The target is a tetracycline repressor-like C-terminal domain-containing protein from Actinomycetes.

Target sequence: MSHSGTSLEHNVTEEAVRTFKLTTIRVMENLGAAVARRYPKLTEREAFELVAVAAGLAGMLYPSANPPPVLVELYAKDPEVAAACIPFEPTLKRALAVFAAGLPAVR

Starting minibinder sequence: MKFDNIEDVFYYALSDDDDDDIDIDLEMLIEALSELIKSTKNKDIKKFLKKKLKIIKKAIKSGDPKDKLRAIFIMAQIINRVLN

Every structure here is a prediction, and all statements about binding are inferred from those models, with nothing measured.

What happens with E35R, which reverses the charge of a residue in the binder's helix 2 that only grazes the target's Ala16?

Result: Computed binding is essentially unchanged, and the starting design remains the running best. Arg35 also just brushes Ala16, so neither charge appears to find a partner.

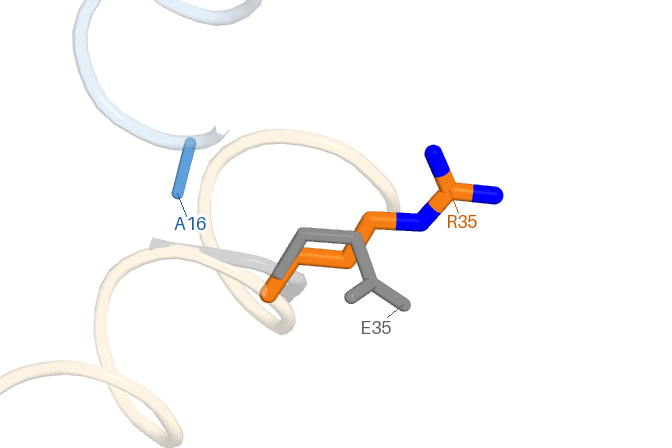
E35R beside target Ala16, with the old side chain in gray, the new one in orange and the target's residues in blue. The close-ups each come from a single predicted structure, whose polar contacts are dashed; a bond that most other predictions lack is treated as absent in the text.

How does a mutant with I6P, F10I, A32S and F73V compare? In the binder's helix 1, Ile6 rests against the target's Tyr39, Leu50, Leu96 and Ala100, and Phe10 against Leu31, Val35, Leu50 and Val51. Ala32 in helix 2 meets target Thr19 and Phe20, while Phe73 in helix 4 covers target Ala54, Ala55 and Ala58.

Result: Predicted binding stays about level, and the mutant is set aside. Pro6 keeps only target Tyr39 and Ala100, and Ile10 only Leu50. Ser32 retains the old contacts, and Val73 lies against Ala55 and Gly59. The contacts do not explain why this thinner packing costs so little, and the replacements may offset one another.

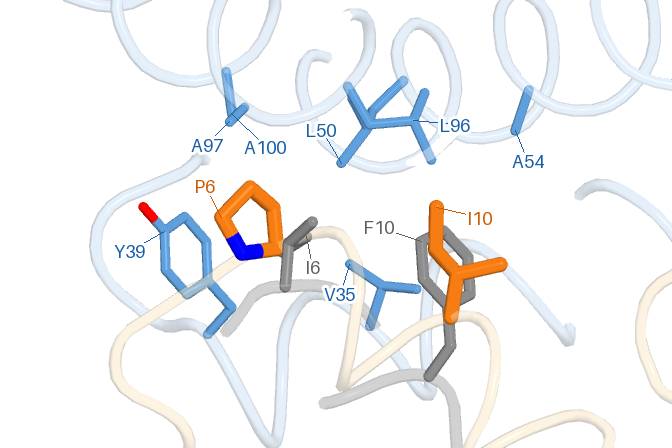
I6P and F10I among target Val35, Tyr39, Leu50, Leu96 and Ala100.

Does D44K matter, given that Asp44 in the binder's helix 3 has no lasting contact with the target?

Result: It makes no real difference to computed binding and is not kept. Lys44 is likewise out of contact.

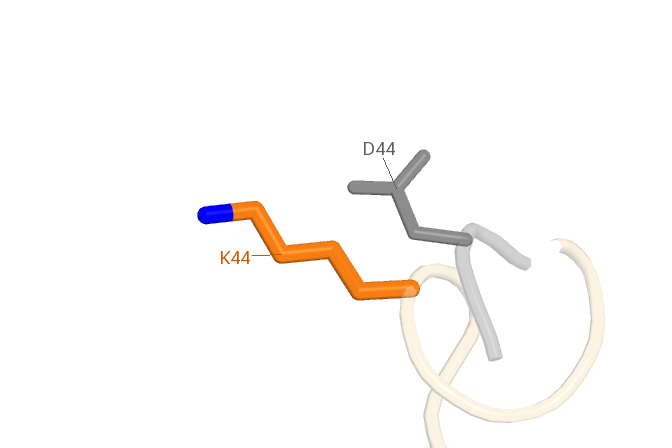
D44K, with no target residue near enough to be drawn.

What does D25S do? Asp25, in the binder's helix 2, lies against the target's Arg26 and Val27 and hydrogen-bonds to Asn30.

Result: The replacement is predicted to strengthen binding, and this mutant becomes the running best. Ser25 keeps Val27 and the hydrogen bond but leaves Arg26. Binder Asp21 now forms a backbone hydrogen bond with target Asn30, and binder Phe10 reaches target Ala54. A small, neutral side chain may let the helix settle better while still satisfying Asn30.

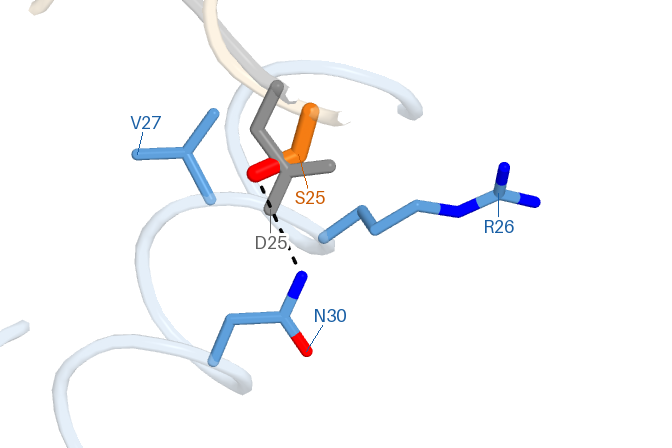
D25S with target Arg26, Val27 and Asn30.

What follows from Y12W, which enlarges a ring in the binder's helix 1 that leans on the target's Arg38?

Result: Computed binding holds steady, so Tyr12 stays. Trp12 leans on the same arginine, and its extra surface finds no new partner.

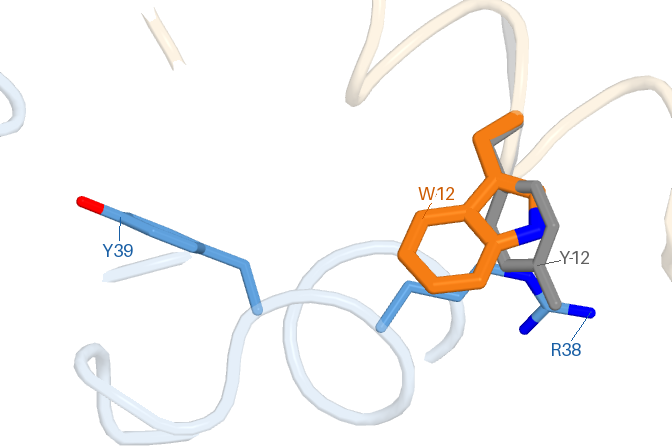
Y12W near target Arg38 and Tyr39.

What is the effect of S39A? Ser39, in the binder's helix 2, touches the target's Thr13 and forms a backbone hydrogen bond with it.

Result: The prediction hardly moves, and Ser39 is retained. Ala39 preserves both interactions, suggesting that the serine hydroxyl is dispensable.

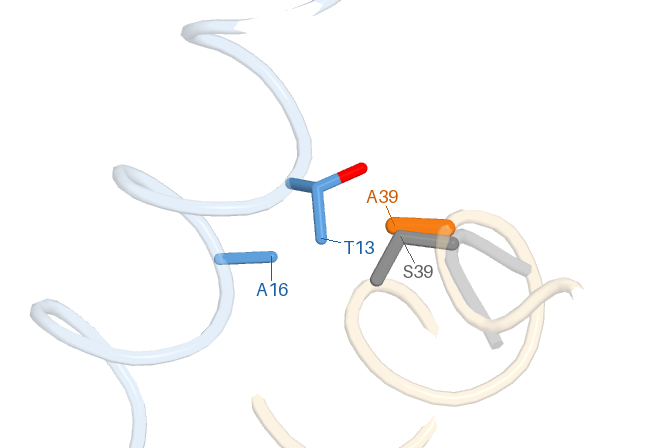
S39A beside target Thr13 and Ala16.

How do K2P, I22A, F73S and A76Q fare together? Binder Lys2 lies in a loop with no stable target contact, and Ile22 in helix 2 meets the target's Asn30 and Leu31. In helix 4, Phe73 covers target Ala54, Ala55 and Ala58, and Ala76 touches Ala55.

Result: This mutant is predicted to bind more tightly and takes over as the running best. The binder shifts its pose. Ser73 hydrogen-bonds to the backbone of target Ala55, and Gln76 to that of Ala52. Ala22 only skims Leu31, and Pro2 remains out of contact. Binder Phe10 gains target Leu96, and binder Glu7 no longer sits close to the like-charged target Glu89. Less bulk and the new hydrogen bonds may allow a better seating, though no single replacement can be credited.

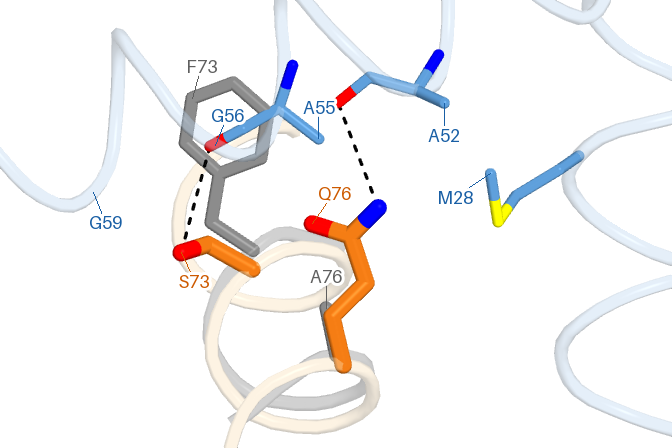
F73S and A76Q near target Met28, Ala52, Ala55 and Gly59, with the old binder overlaid on the new pose.

What about S39L with I78V? Binder Ser39 now only grazes the target's Thr13 and Ala16, while Ile78 in helix 4 rests on target Phe20.

Result: Computed binding goes down, and neither replacement is kept. Leu39 touches target Val12 and makes a backbone hydrogen bond with Thr13. Val78 still meets Phe20, but binder Ile79 loses target Thr24. The shorter valine may loosen helix 4, or the leucine may be too bulky; this pair cannot distinguish the two.

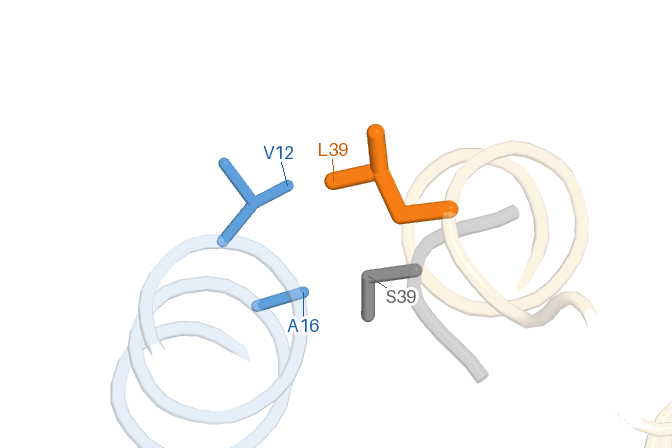
S39L with target Val12 and Ala16.

How does the binder's helix 1 respond to I6M and Y12Q? Ile6 sits among the target's Tyr39, Leu50, Leu96, Ala97 and Ala100, and Tyr12 lies along Arg38.

Result: The pair is predicted to weaken binding and is dropped. Gln12 still touches Arg38, but Met6 holds only Tyr39 and Ala100, and binder Val9 loses target Val35. Poorer hydrophobic packing is a plausible cause, although the loss of the Tyr12 ring could also contribute.

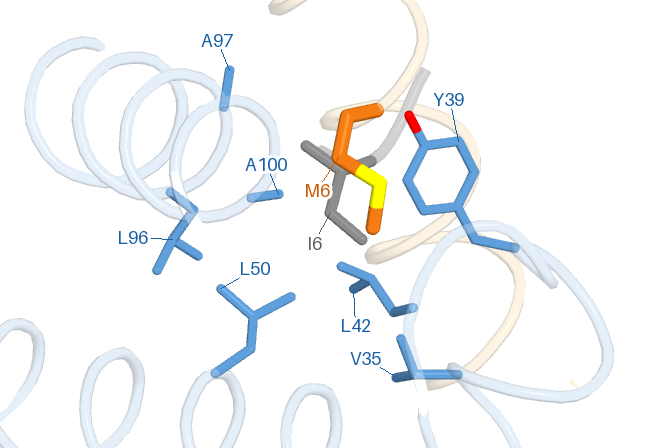
I6M among target Tyr39, Leu50, Leu96, Ala97 and Ala100.

What comes of S73D, which puts a charge where the binder's Ser73 hydrogen-bonds to the backbone of target Ala55?

Result: Computed binding goes up, giving a new running best. Asp73 gives up that hydrogen bond and nestles against target Ala55 and Gly59. Binder Lys66 gains target Tyr62, and binder Gln76 gains target Met28. No salt bridge to the target appears, so the benefit may come from how helix 4 sits rather than from charge pairing.

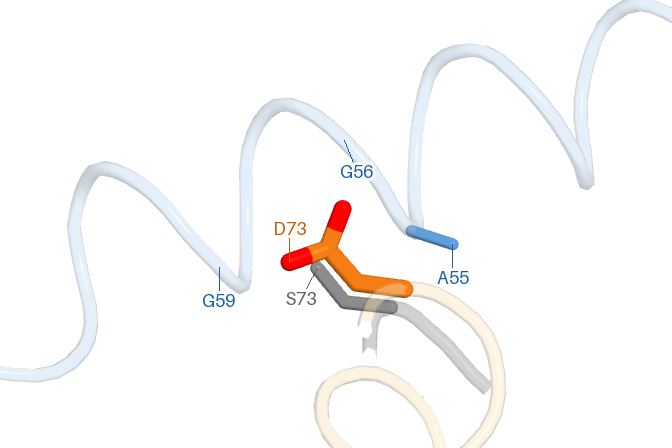
S73D against target Ala55, Gly56 and Gly59.

What do F10W and L36N do together? Binder Phe10 lies among the target's Val35, Leu50, Val51, Ala54 and Leu96, and Leu36 in helix 2 covers target Val12, Ala16, Val17 and Phe20.

Result: The mutant is predicted to bind far more weakly, and the running best stands. Trp10 keeps the same neighbors, though binder Tyr11 loses target Leu92. Asn36 stays by Ala16 and Val17 and hydrogen-bonds to the Ala16 backbone, but lets go of Val12 and Phe20. A polar amide probably suits this greasy patch poorly, and the larger ring may crowd its site. Neither effect is isolated.

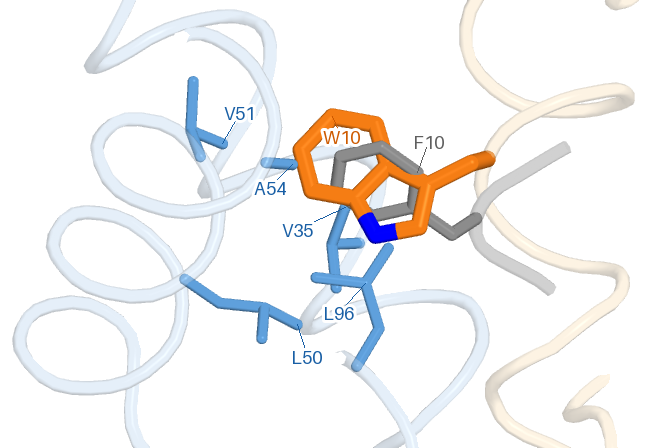
F10W among target Val35, Leu50, Val51, Ala54 and Leu96.

What does I6M do alone, with binder Ile6 still set among the target's Tyr39, Leu50, Leu96, Ala97 and Ala100?

Result: Predicted binding weakens, so Ile6 stays. Met6 makes only glancing contact with Tyr39 and Ala97, and binder Val9 loses target Val35 and Arg38. A new salt bridge from binder Asp8 to target Lys93 does not compensate. Flexible methionine seems to seat helix 1 less well than branched isoleucine. Lost contacts may not be the whole reason, since the earlier Pro6 mutant also shed some without a net penalty.

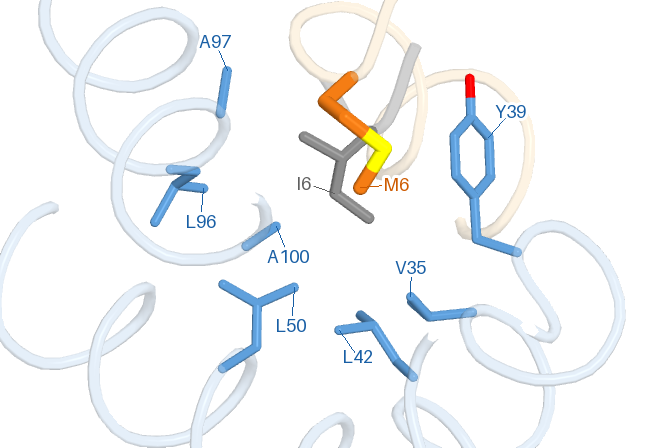
I6M with target Val35, Tyr39, Leu50, Leu96, Ala97 and Ala100.

How does a mutant combining F10Y, I72V, V82A and L83S perform? Binder Phe10 occupies the site formed by the target's Val35, Leu50, Val51, Ala54 and Leu96. In helix 4, Ile72 touches target Met28 and Ala55, Val82 has no regular partner, and Leu83 meets target Val17 and Phe20.

Result: Computed binding falls sharply, and all four are discarded. Tyr10 keeps Leu96 but otherwise turns toward target Glu89, Leu92 and Lys93, perhaps because its hydroxyl is hard to bury. Val72 loses Met28 and Ser83 loses contact altogether, while Ala82 picks up Val17. Hydrophobic packing suffers in several places, so the drop cannot be assigned to one replacement.

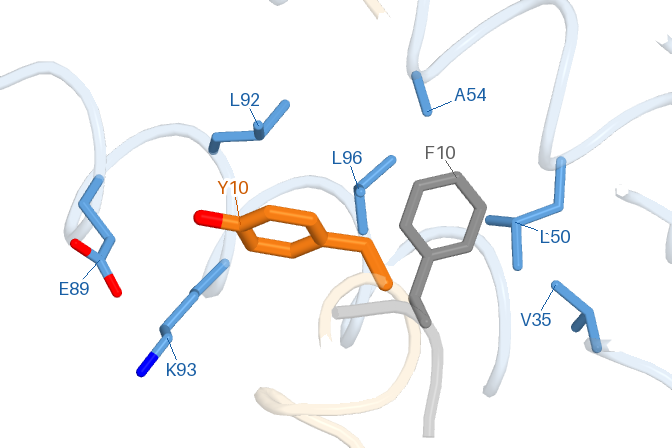
F10Y with target Val35, Leu50, Glu89, Leu92, Lys93 and Leu96.

What happens when M28G and L29A trim the binder's helix 2? Both Met28 and Leu29 rest on the target's Thr23, and Leu29 also meets Val27.

Result: Binding is predicted to strengthen, and the mutant becomes the running best. Gly28 merely brushes target Thr23, as Ala29 does Phe20, Thr23 and Val27. Nearby, binder Asp21 regains its backbone hydrogen bond with target Asn30, and binder Ser25 reaches target Arg26. Removing bulk may let this stretch lie closer, though the share of each replacement is unknown.

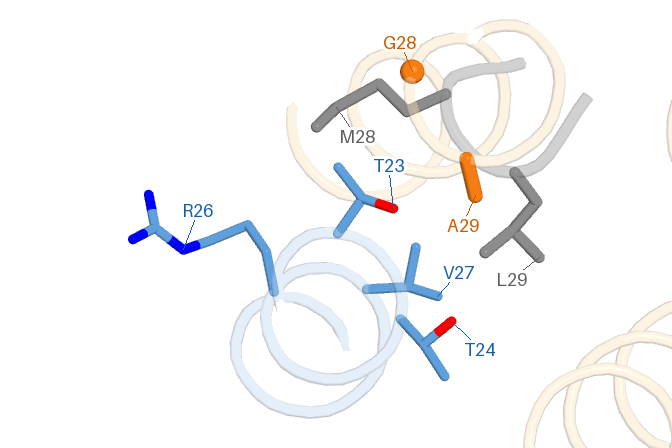
M28G and L29A facing target Thr23, Thr24, Arg26 and Val27.

Does D21K change things? Binder Asp21, in helix 2, touches the target's Asn30 and forms a backbone hydrogen bond with it.

Result: Computed binding is much the same, and Asp21 is kept. Lys21 touches Asn30 without the hydrogen bond, so neither that bond nor the negative charge seems essential by itself.

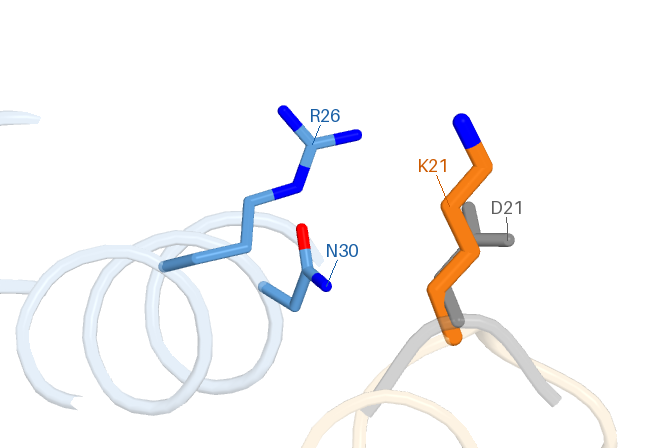
D21K near target Arg26 and Asn30.

What does R70K do in the binder's helix 4, where Arg70 lies against the target's Tyr62?

Result: No appreciable change in binding is predicted, and Arg70 stays. Lys70 also meets Tyr62, although binder Leu69 loses target Ala54. Either long, positive side chain appears to serve.

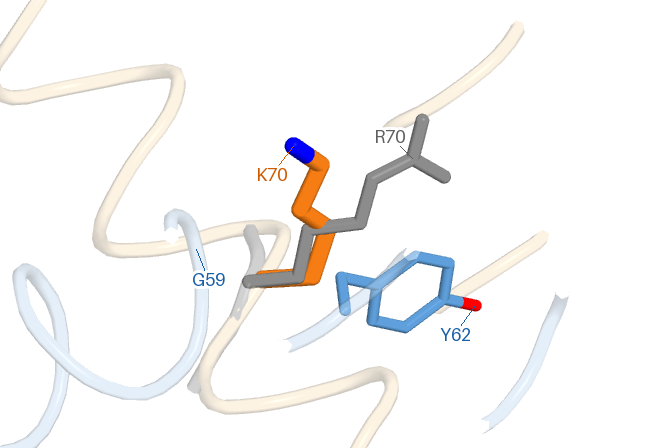
R70K beside target Gly59 and Tyr62.

The best design overall carries K2P, I22A, D25S, M28G, L29A, F73D (by way of serine) and A76Q. It is predicted to bind far more tightly than the starting design, with a confidently modelled interface.

Final sequence: MPFDNIEDVFYYALSDDDDDDADISLEGAIEALSELIKSTKNKDIKKFLKKKLKIIKKAIKSGDPKDKLRAIDIMQQIINRVLN

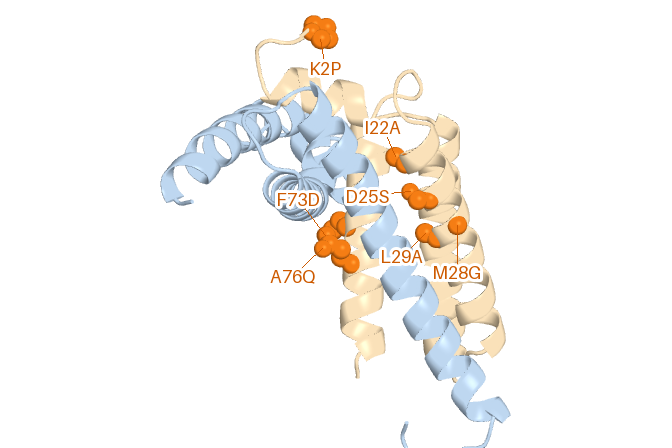
The final complex, with the target in pale blue, the binder in pale orange and the side chains that differ from the start as orange spheres.

The predictions favor a binder that covers two hydrophobic areas of this target. Binder Ile6 and Phe10 occupy the one around target Val35, Tyr39, Leu50 and Leu96, while binder Leu36, Ile78 and Ile79 gather around target Phe20. These positions are best kept nonpolar. Methionine at 6 is disfavored even alone. Tryptophan or tyrosine at 10, asparagine at 36, leucine at 39, valine at 72 or 78 and serine at 83 warrant caution, though each is seen only in a combination with weaker predicted binding.

Where helix 2 passes target Thr23, Val27 and Asn30, the models prefer small side chains: serine at binder position 25 and, as parts of combined changes, alanine at 22 and 29 and glycine at 28. Against target Ala55 and Gly59 they favor a compact polar residue at 73, aspartate over serine, accompanied by Gln76 near target Met28. Charge reversals at binder positions 21, 35 and 44 offer no computed gain, so the fit of the helices appears to matter more than the charges at those sites.